Mutations in a nanobody designed against a Thalassotalea DUF3630 family protein

The target was a DUF3630 family protein from Thalassotalea, or possibly one domain of it.

Target sequence: MKLTQINSHTVRLDLANQWDQEQALSLSQEILGKLGEHQVIETIAGADRFDCRFRFAEQDFVLHFEHYSESCWIEADDEFNELGIAPLLPVLIKR

Starting nanobody, numbered sequentially along the chain: QVQLQESGGGLVQPGGSLRLSCAASGTISSLNVMGWYRQAPGKERELVASIIRKKYTYYAESVEGRFTISRDNVKNTLYLQMNSLKPEDTAMYYCRDFRSNSWGQGTQVTVSS

In silico complex, binder last:
Amino acid sequence: MKLTQINSHTVRLDLANQWDQEQALSLSQEILGKLGEHQVIETIAGADRFDCRFRFAEQDFVLHFEHYSESCWIEADDEFNELGIAPLLPVLIKR
Amino acid sequence: QVQLQESGGGLVQPGGSLRLSCAASGTISSLNVMGWYRQAPGKERELVASIIRKKYTYYAESVEGRFTISRDNVKNTLYLQMNSLKPEDTAMYYCRDFRSNSWGQGTQVTVSS
Repeated sequence: MKLTQINSHTVRLDLANQWDQEQALSLSQEILGKLGEHQVIETIAGADRFDCRFRFAEQDFVLHFEHYSESCWIEADDEFNELGIAPLLPVLIKR
Repeated sequence: QVQLQESGGGLVQPGGSLRLSCAASGTISSLNVMGWYRQAPGKERELVASIIRKKYTYYAESVEGRFTISRDNVKNTLYLQMNSLKPEDTAMYYCRDFRSNSWGQGTQVTVSS
């Protein structure tokens, strides 16, 4: 898995293998498992999208999957999150 | 603009200890996500430890239990306490601020008998 930071609030995840919509839940659990302690707040599944809102280190984020573009990315979830995506970078960039 | 300067490296025998320091200067109002990386000759730079604010820490498996990351907000200094050092810990050690993506110049740690 490779990370590309798009801006202060968004990081794109380039997954090693192609994936389909049915795999989004299991992939989300694998990705969030890398964080250690976290809390899943909400999961929204659609035909072509899968979104998982979670809390890590007292900050909220959303993990997004979009099947049409084969995209996976995480956004910092609120306008008051002054840290942006930075808290995730150390734990997701383990290699 | 954040400027980072590492210090505290040196030559130690196996089983010894060192404490690395990373002094931050410049526009430092939010050094809340920081870490230590290391790079051994011929290897890629790897994350060793990180800290969010003063509370959430991460350690690479190879150093867990031996290294402790900490932070002094009054001095704006990040620390890495390294105990029970092994030859495998020999590397250039770098401090990073994740928000500004700023790096220090590095400090050499050499562990040899």

All structures and effects reported here came from a structure prediction model and may differ from real binding.

The first candidate, Val33→Ala in the nanobody's CDR1, was expected to hurt binding. Val33 had rested against Ala86, Pro87 and Pro90 in a target helix, and with alanine the model could not place the nanobody reliably. The methyl groups of valine probably filled space that alanine left empty. The starting sequence remained the working design.

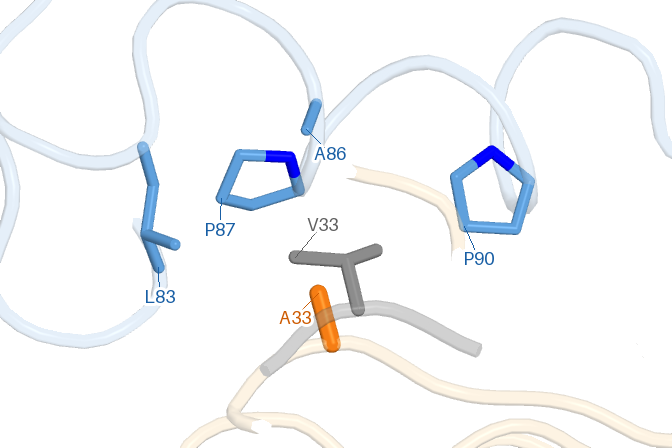
Val33→Ala near target Leu83, Ala86, Pro87 and Pro90, with the old side chain in gray, the new one in orange and target residues in blue. Only one of the repeated predictions is pictured each time, with dashes for its possible hydrogen bonds; some don't hold up in repeat predictions, and the text doesn't count them.

Arg96→Lys in CDR3 left predicted affinity essentially unchanged. Neither side chain made lasting contact with the target, and both carry a positive charge, so the exchange probably altered little at the interface. Arg96 was retained.

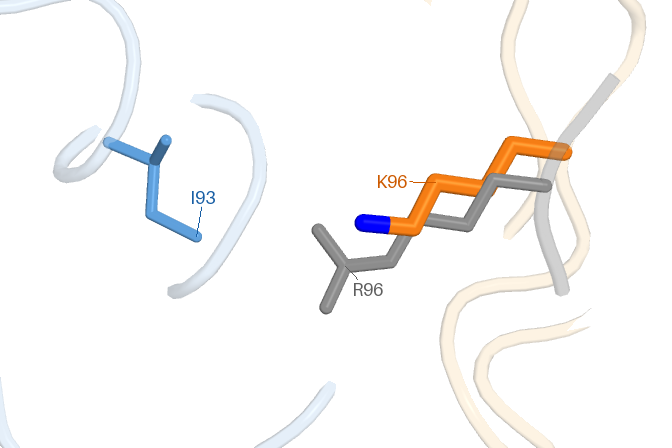
Arg96→Lys, shown with target Ile93.

With Ile52→Leu in CDR2, the modelled interaction got weaker. Ile52 had touched the target's Phe56, Ala57 and Pro87, whereas the leucine candidate had no dependable binding arrangement. The two residues match in size but branch at different carbons, which suggested that shape mattered here as well as hydrophobicity. The mutation was dropped.

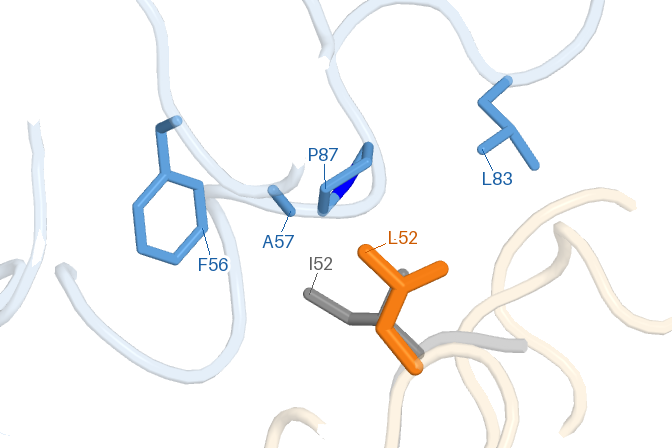
Ile52→Leu with target Phe56, Ala57, Leu83 and Pro87.

Tyr58→Asn in CDR2 raised predicted affinity. The tyrosine had lain against target Val91 and Lys94, while the smaller asparagine touched only Val91. Nanobody Val33 also gained contact with target Leu83. Removing the bulky ring may have let the nanobody settle more comfortably against the helix. This candidate became the working design.

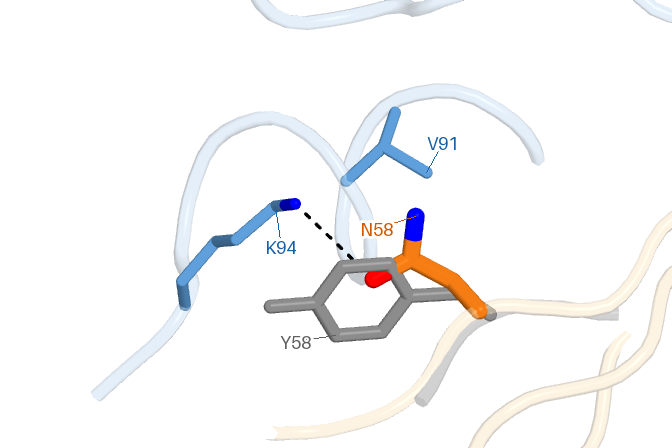
Tyr58→Asn beside target Val91 and Lys94.

Arg99→Val in CDR3 made the modelled interaction stronger. Arginine had formed a hydrogen bond to the backbone of target Glu82 and lain along Glu82, Leu83 and Ala86. Valine kept the contact with Leu83, although nanobody Val33 lost its own contact with that residue. A compact nonpolar side chain may have suited the leucine better than a long, charged one that is costly to immobilize and strip of water. Val99 joined Asn58 in the working design.

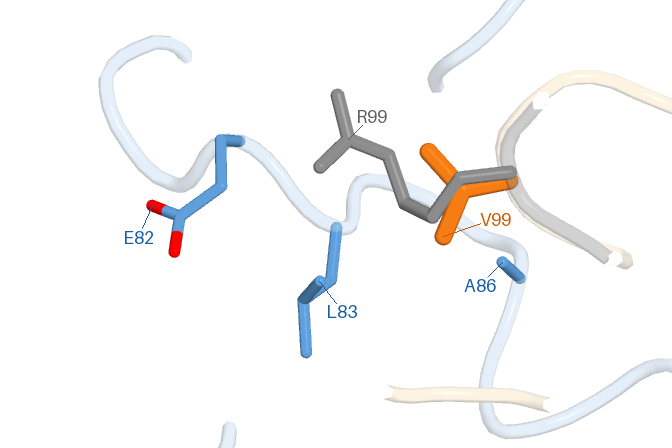
Arg99→Val with target Glu82, Leu83 and Ala86.

Ser50→Ala in CDR2 made no appreciable difference to predicted affinity. Both small side chains sat against target Pro90, and nanobody Asn58 made firmer contact with target Val91. The serine hydroxyl appeared dispensable beside the nonpolar proline ring, but the mutation alone offered no advantage and the working design kept Ser50.

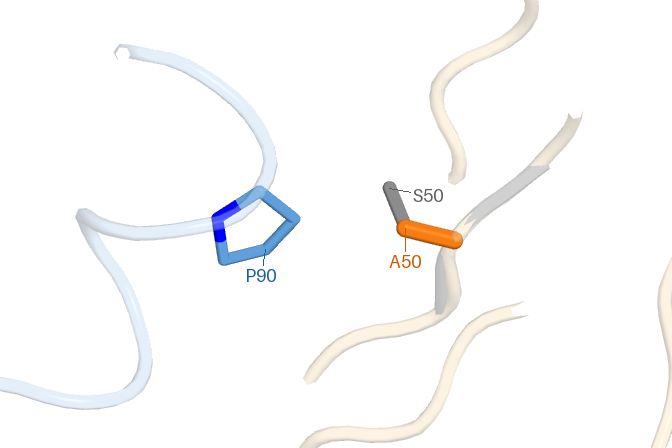
Ser50→Ala next to target Pro90.

For Asn58→Tyr + Val99→Lys + Ser100→Thr, spanning CDR2 and CDR3, predicted affinity was lower. Where Asn58 had only grazed target Val91, the restored tyrosine touched Phe56 and Val91 and formed a hydrogen bond to the backbone of target Leu35. Lys99 traded valine's contact with target Leu83 for a hydrogen bond to the Glu82 backbone. Neither residue at position 100 engaged the target consistently. The result agreed with the earlier preferences at positions 58 and 99, though no single mutation could be blamed. None was kept.

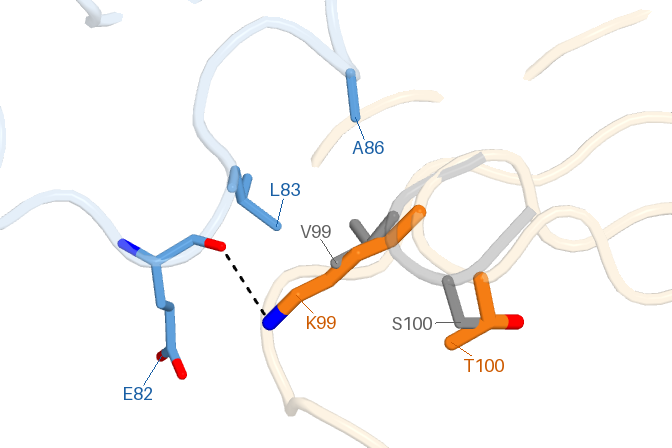
The Val99→Lys and Ser100→Thr mutations with target Glu82, Leu83 and Ala86.

Phe98→Leu in CDR3 was expected to hurt. Leucine still touched Leu89 and Pro90 on the target helix, as phenylalanine had, but other contacts shifted. Nanobody Val33 lost target Pro90 and gained Leu83, and Asn58 sat closer to target Val91. Nanobody Arg53 lost the hydrogen bonds it made in the working design to target Gln59 and the Ala57 backbone. The flat aromatic ring may therefore have helped set the position of the whole nanobody. Phe98 stayed.

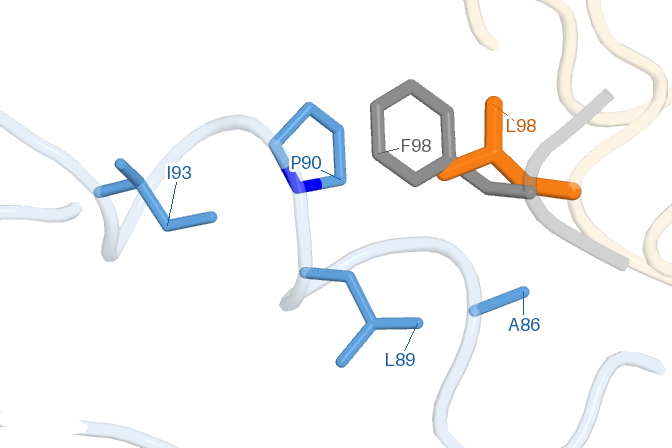
Phe98→Leu with target Ala86, Leu89, Pro90 and Ile93.

Ile28→Gly + Asn32→Gln + Ser50→Ala, in CDR1 and CDR2, was expected to help. Position 28 had no persistent target contact before or after. Gln32 lay against target Leu83 as asparagine had, and Ala50 remained on Pro90. Nanobody Asn58 firmed up its contact with target Val91, while Lys55 lost its salt bridge and Tyr56 its hydrogen bond to target Glu58. These contacts did not readily explain the gain. Since Ser50→Ala had been neutral alone, the CDR1 mutations or the combination were plausible sources, perhaps through a change in loop shape. All three entered the working design.

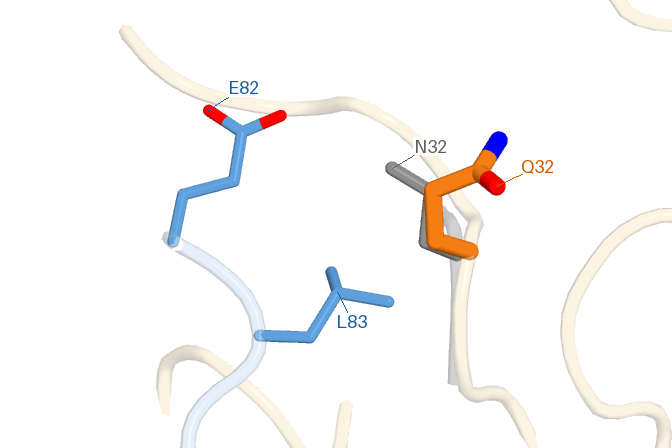
Asn32→Gln beside target Glu82 and Leu83.

The modelled interaction weakened with Ala50→Pro in CDR2. Alanine had sat against target Pro90, but the new proline made only marginal contact with it. Nanobody Tyr56 also lost target Glu58, and Asn58 lost target Val91. Proline restricts the backbone and lacks an amide hydrogen, so it may have distorted the start of CDR2 in a way that serine and alanine did not. Ala50 was retained.

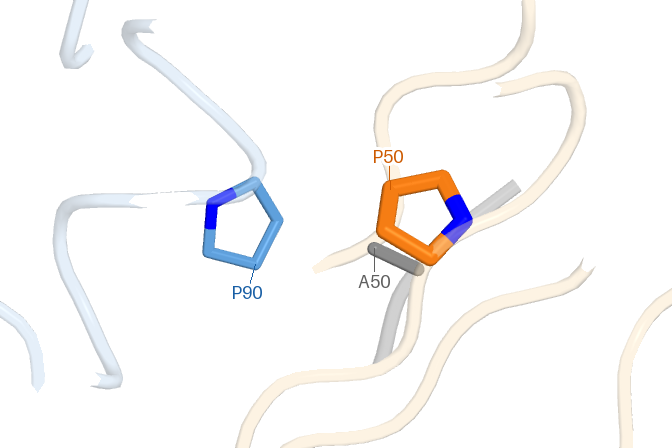
Ala50→Pro next to target Pro90.

Phe98→Trp in CDR3 lowered predicted affinity. Tryptophan touched the same target residues as phenylalanine, Leu89 and Pro90, so the contacts gave no clear reason. Taken with the leucine result, this suggested that a single aromatic ring fitted the site better than either a smaller aliphatic group or a larger fused ring. The working design was unchanged.

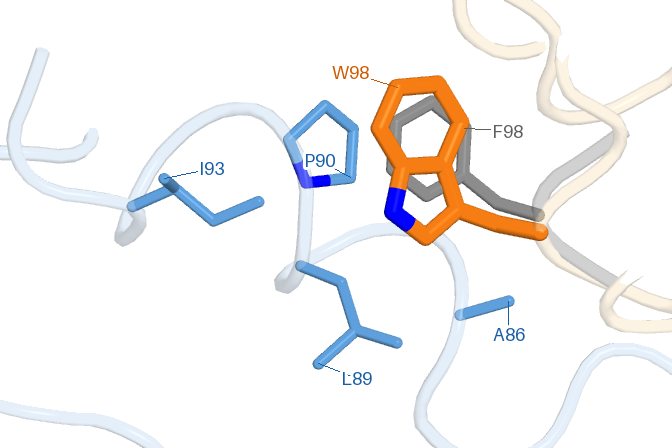
Phe98→Trp with target Ala86, Leu89, Pro90 and Ile93.

After Tyr56→Trp in CDR2, predicted affinity was about the same. Tryptophan preserved tyrosine's contacts with target Ala57 and Glu58 and extended to target Phe56, while nanobody Arg53 lay more closely against Ala57. The position seemed to have room for a larger ring, but the added contact brought no evident benefit. Tyr56 was kept.

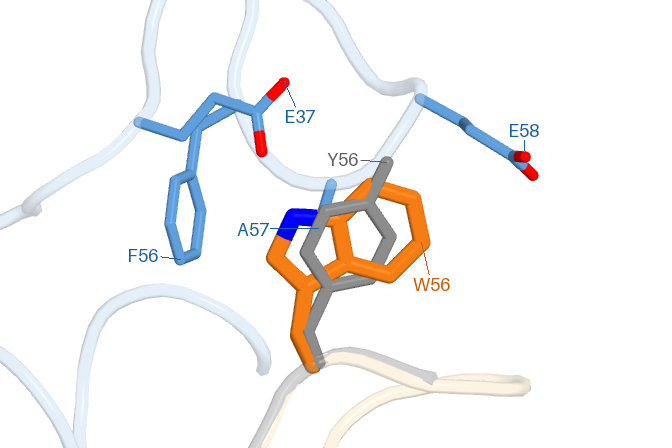
Tyr56→Trp with target Glu37, Phe56, Ala57 and Glu58.

Val33→Phe in CDR1 was expected to hurt severely. Valine's contacts with target Ala86, Pro87 and Pro90 gave way to a complex that the model could not position with confidence. The ring was probably too large for the space against the helix, just as alanine had seemed too small. The mutation was discarded.

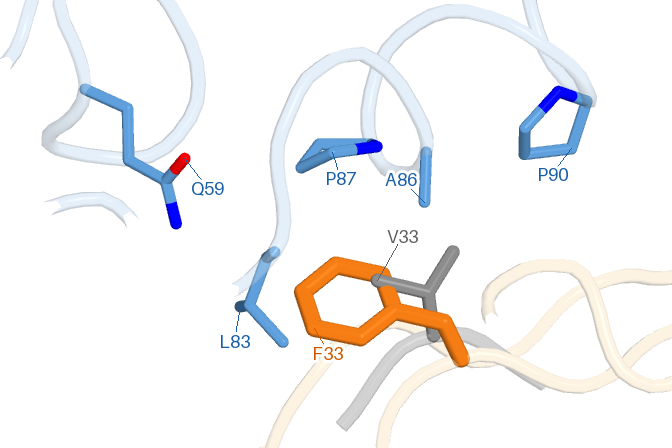
Val33→Phe among target Gln59, Leu83, Ala86, Pro87 and Pro90.

Predicted affinity was much lower for Ile52→Phe + Arg53→Asn + Val99→Leu, in CDR2 and CDR3. Ile52 had touched target Phe56, Pro87 and Pro90, whereas phenylalanine kept only Pro87 and added Ala57. Arg53 had lain along target Glu58 and Leu83 and formed hydrogen bonds to Gln59 and the Ala57 backbone, but the shorter asparagine made no stable contact. Leu99 pressed against target Leu83 and Ala86, which valine had only brushed in the working design, and nanobody Tyr56 lost target Glu58. Disruption of CDR2 was the likeliest cause, although the mutations were not tested separately. None was carried forward.

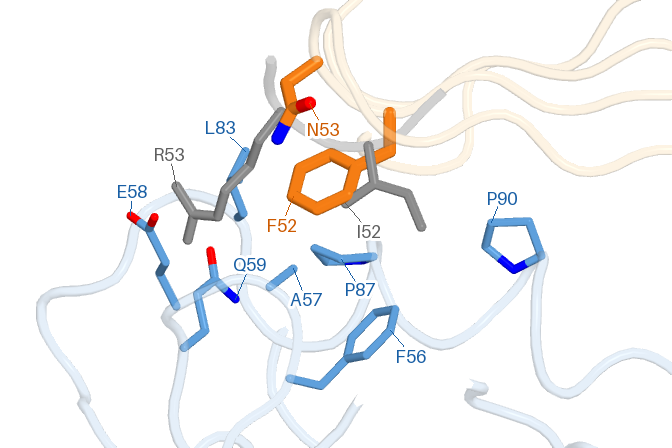
The Ile52→Phe and Arg53→Asn mutations with target Phe56, Ala57, Glu58, Gln59, Leu83, Pro87 and Pro90.

With Val33→Ile in CDR1, the modelled interaction got much weaker. Isoleucine retained valine's contacts with target Ala86, Pro87 and Pro90 and added Leu83, while nanobody Arg53 lost contact with target Glu58. The contacts alone did not account for so large a decline. Even one extra carbon may have crowded a close-fitting site, consistent with the phenylalanine result. Val33 stayed.

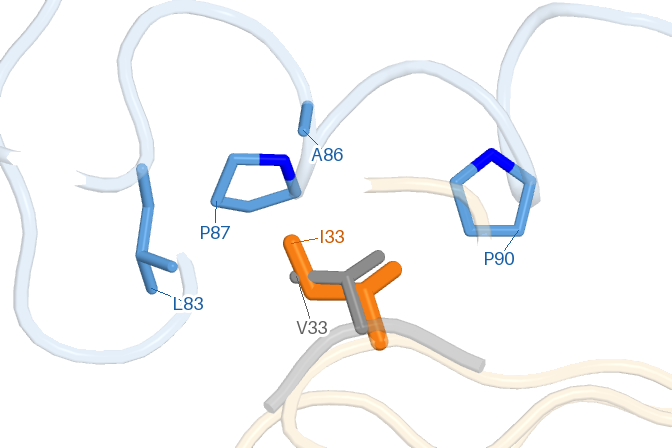
Val33→Ile with target Leu83, Ala86, Pro87 and Pro90.

Val33→Ala + Ile52→Phe + Arg53→Asn, in CDR1 and CDR2, sharply reduced predicted affinity. No reliable complex emerged to show what replaced the contacts of Val33 and Ile52 around target Pro87 and Pro90, or the hydrogen bonds of Arg53. The alanine had already been unfavorable alone, and the other two mutations had appeared together in another much weaker prediction. Their separate contributions here were unresolved, and the working design was kept.

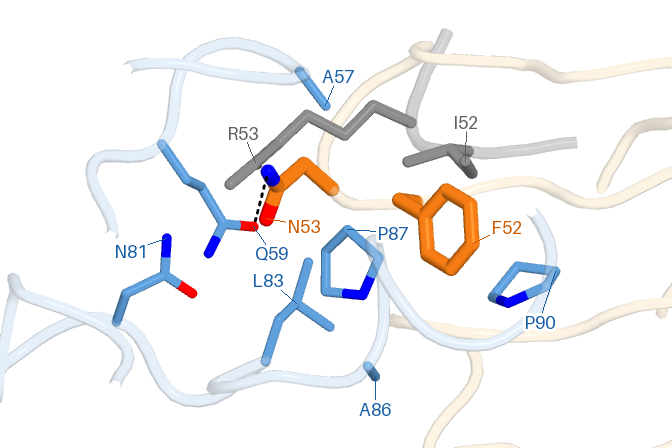
The Ile52→Phe and Arg53→Asn mutations with target Ala57, Gln59, Asn81, Leu83, Ala86, Pro87 and Pro90.

The best design overall carried Ile28→Gly + Asn32→Gln + Ser50→Ala + Tyr58→Asn + Arg99→Val. Its predicted affinity was far higher than that of the starting nanobody, and its interface was modelled with confidence.

Final sequence: QVQLQESGGGLVQPGGSLRLSCAASGTGSSLQVMGWYRQAPGKERELVAAIIRKKYTNYAESVEGRFTISRDNVKNTLYLQMNSLKPEDTAMYYCRDFVSNSWGQGTQVTVSS

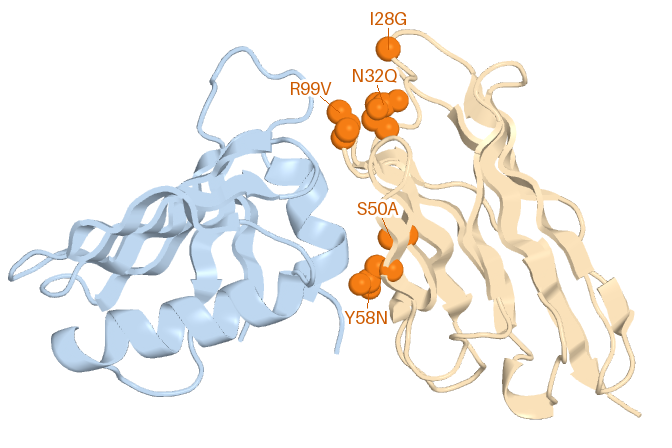
The final complex, with the target in pale blue, the nanobody in pale orange and side chains that differ from the start as orange spheres.

The predictions favored a close nonpolar fit to the target helix bearing Ala86, Pro87, Leu89 and Pro90. On the nanobody, this meant valine at position 33, isoleucine at 52 and phenylalanine at 98, where every replacement tried, alone or in combination, was expected to hurt. Target Pro90 also met framework Leu47 and a small residue at nanobody position 50, either alanine or serine. Beside the helix, the best design used the long, polar Arg53 to reach target Gln59 and the Ala57 backbone, and placed Gln32 against target Leu83, though neither was tested in isolation. Either tyrosine or tryptophan at nanobody position 56 suited target Ala57 and Glu58.

Toward the edges of the site, the predictions favored smaller side chains: asparagine over tyrosine at nanobody position 58, near target Val91, and valine over arginine at 99, near target Leu83. They argued against proline at nanobody position 50, against changing size or branching at 33, 52 and 98, and against adding bulk or hydrogen bonds simply to make more contacts. For this target, predicted affinity appeared to depend most on side chains of the right size and shape.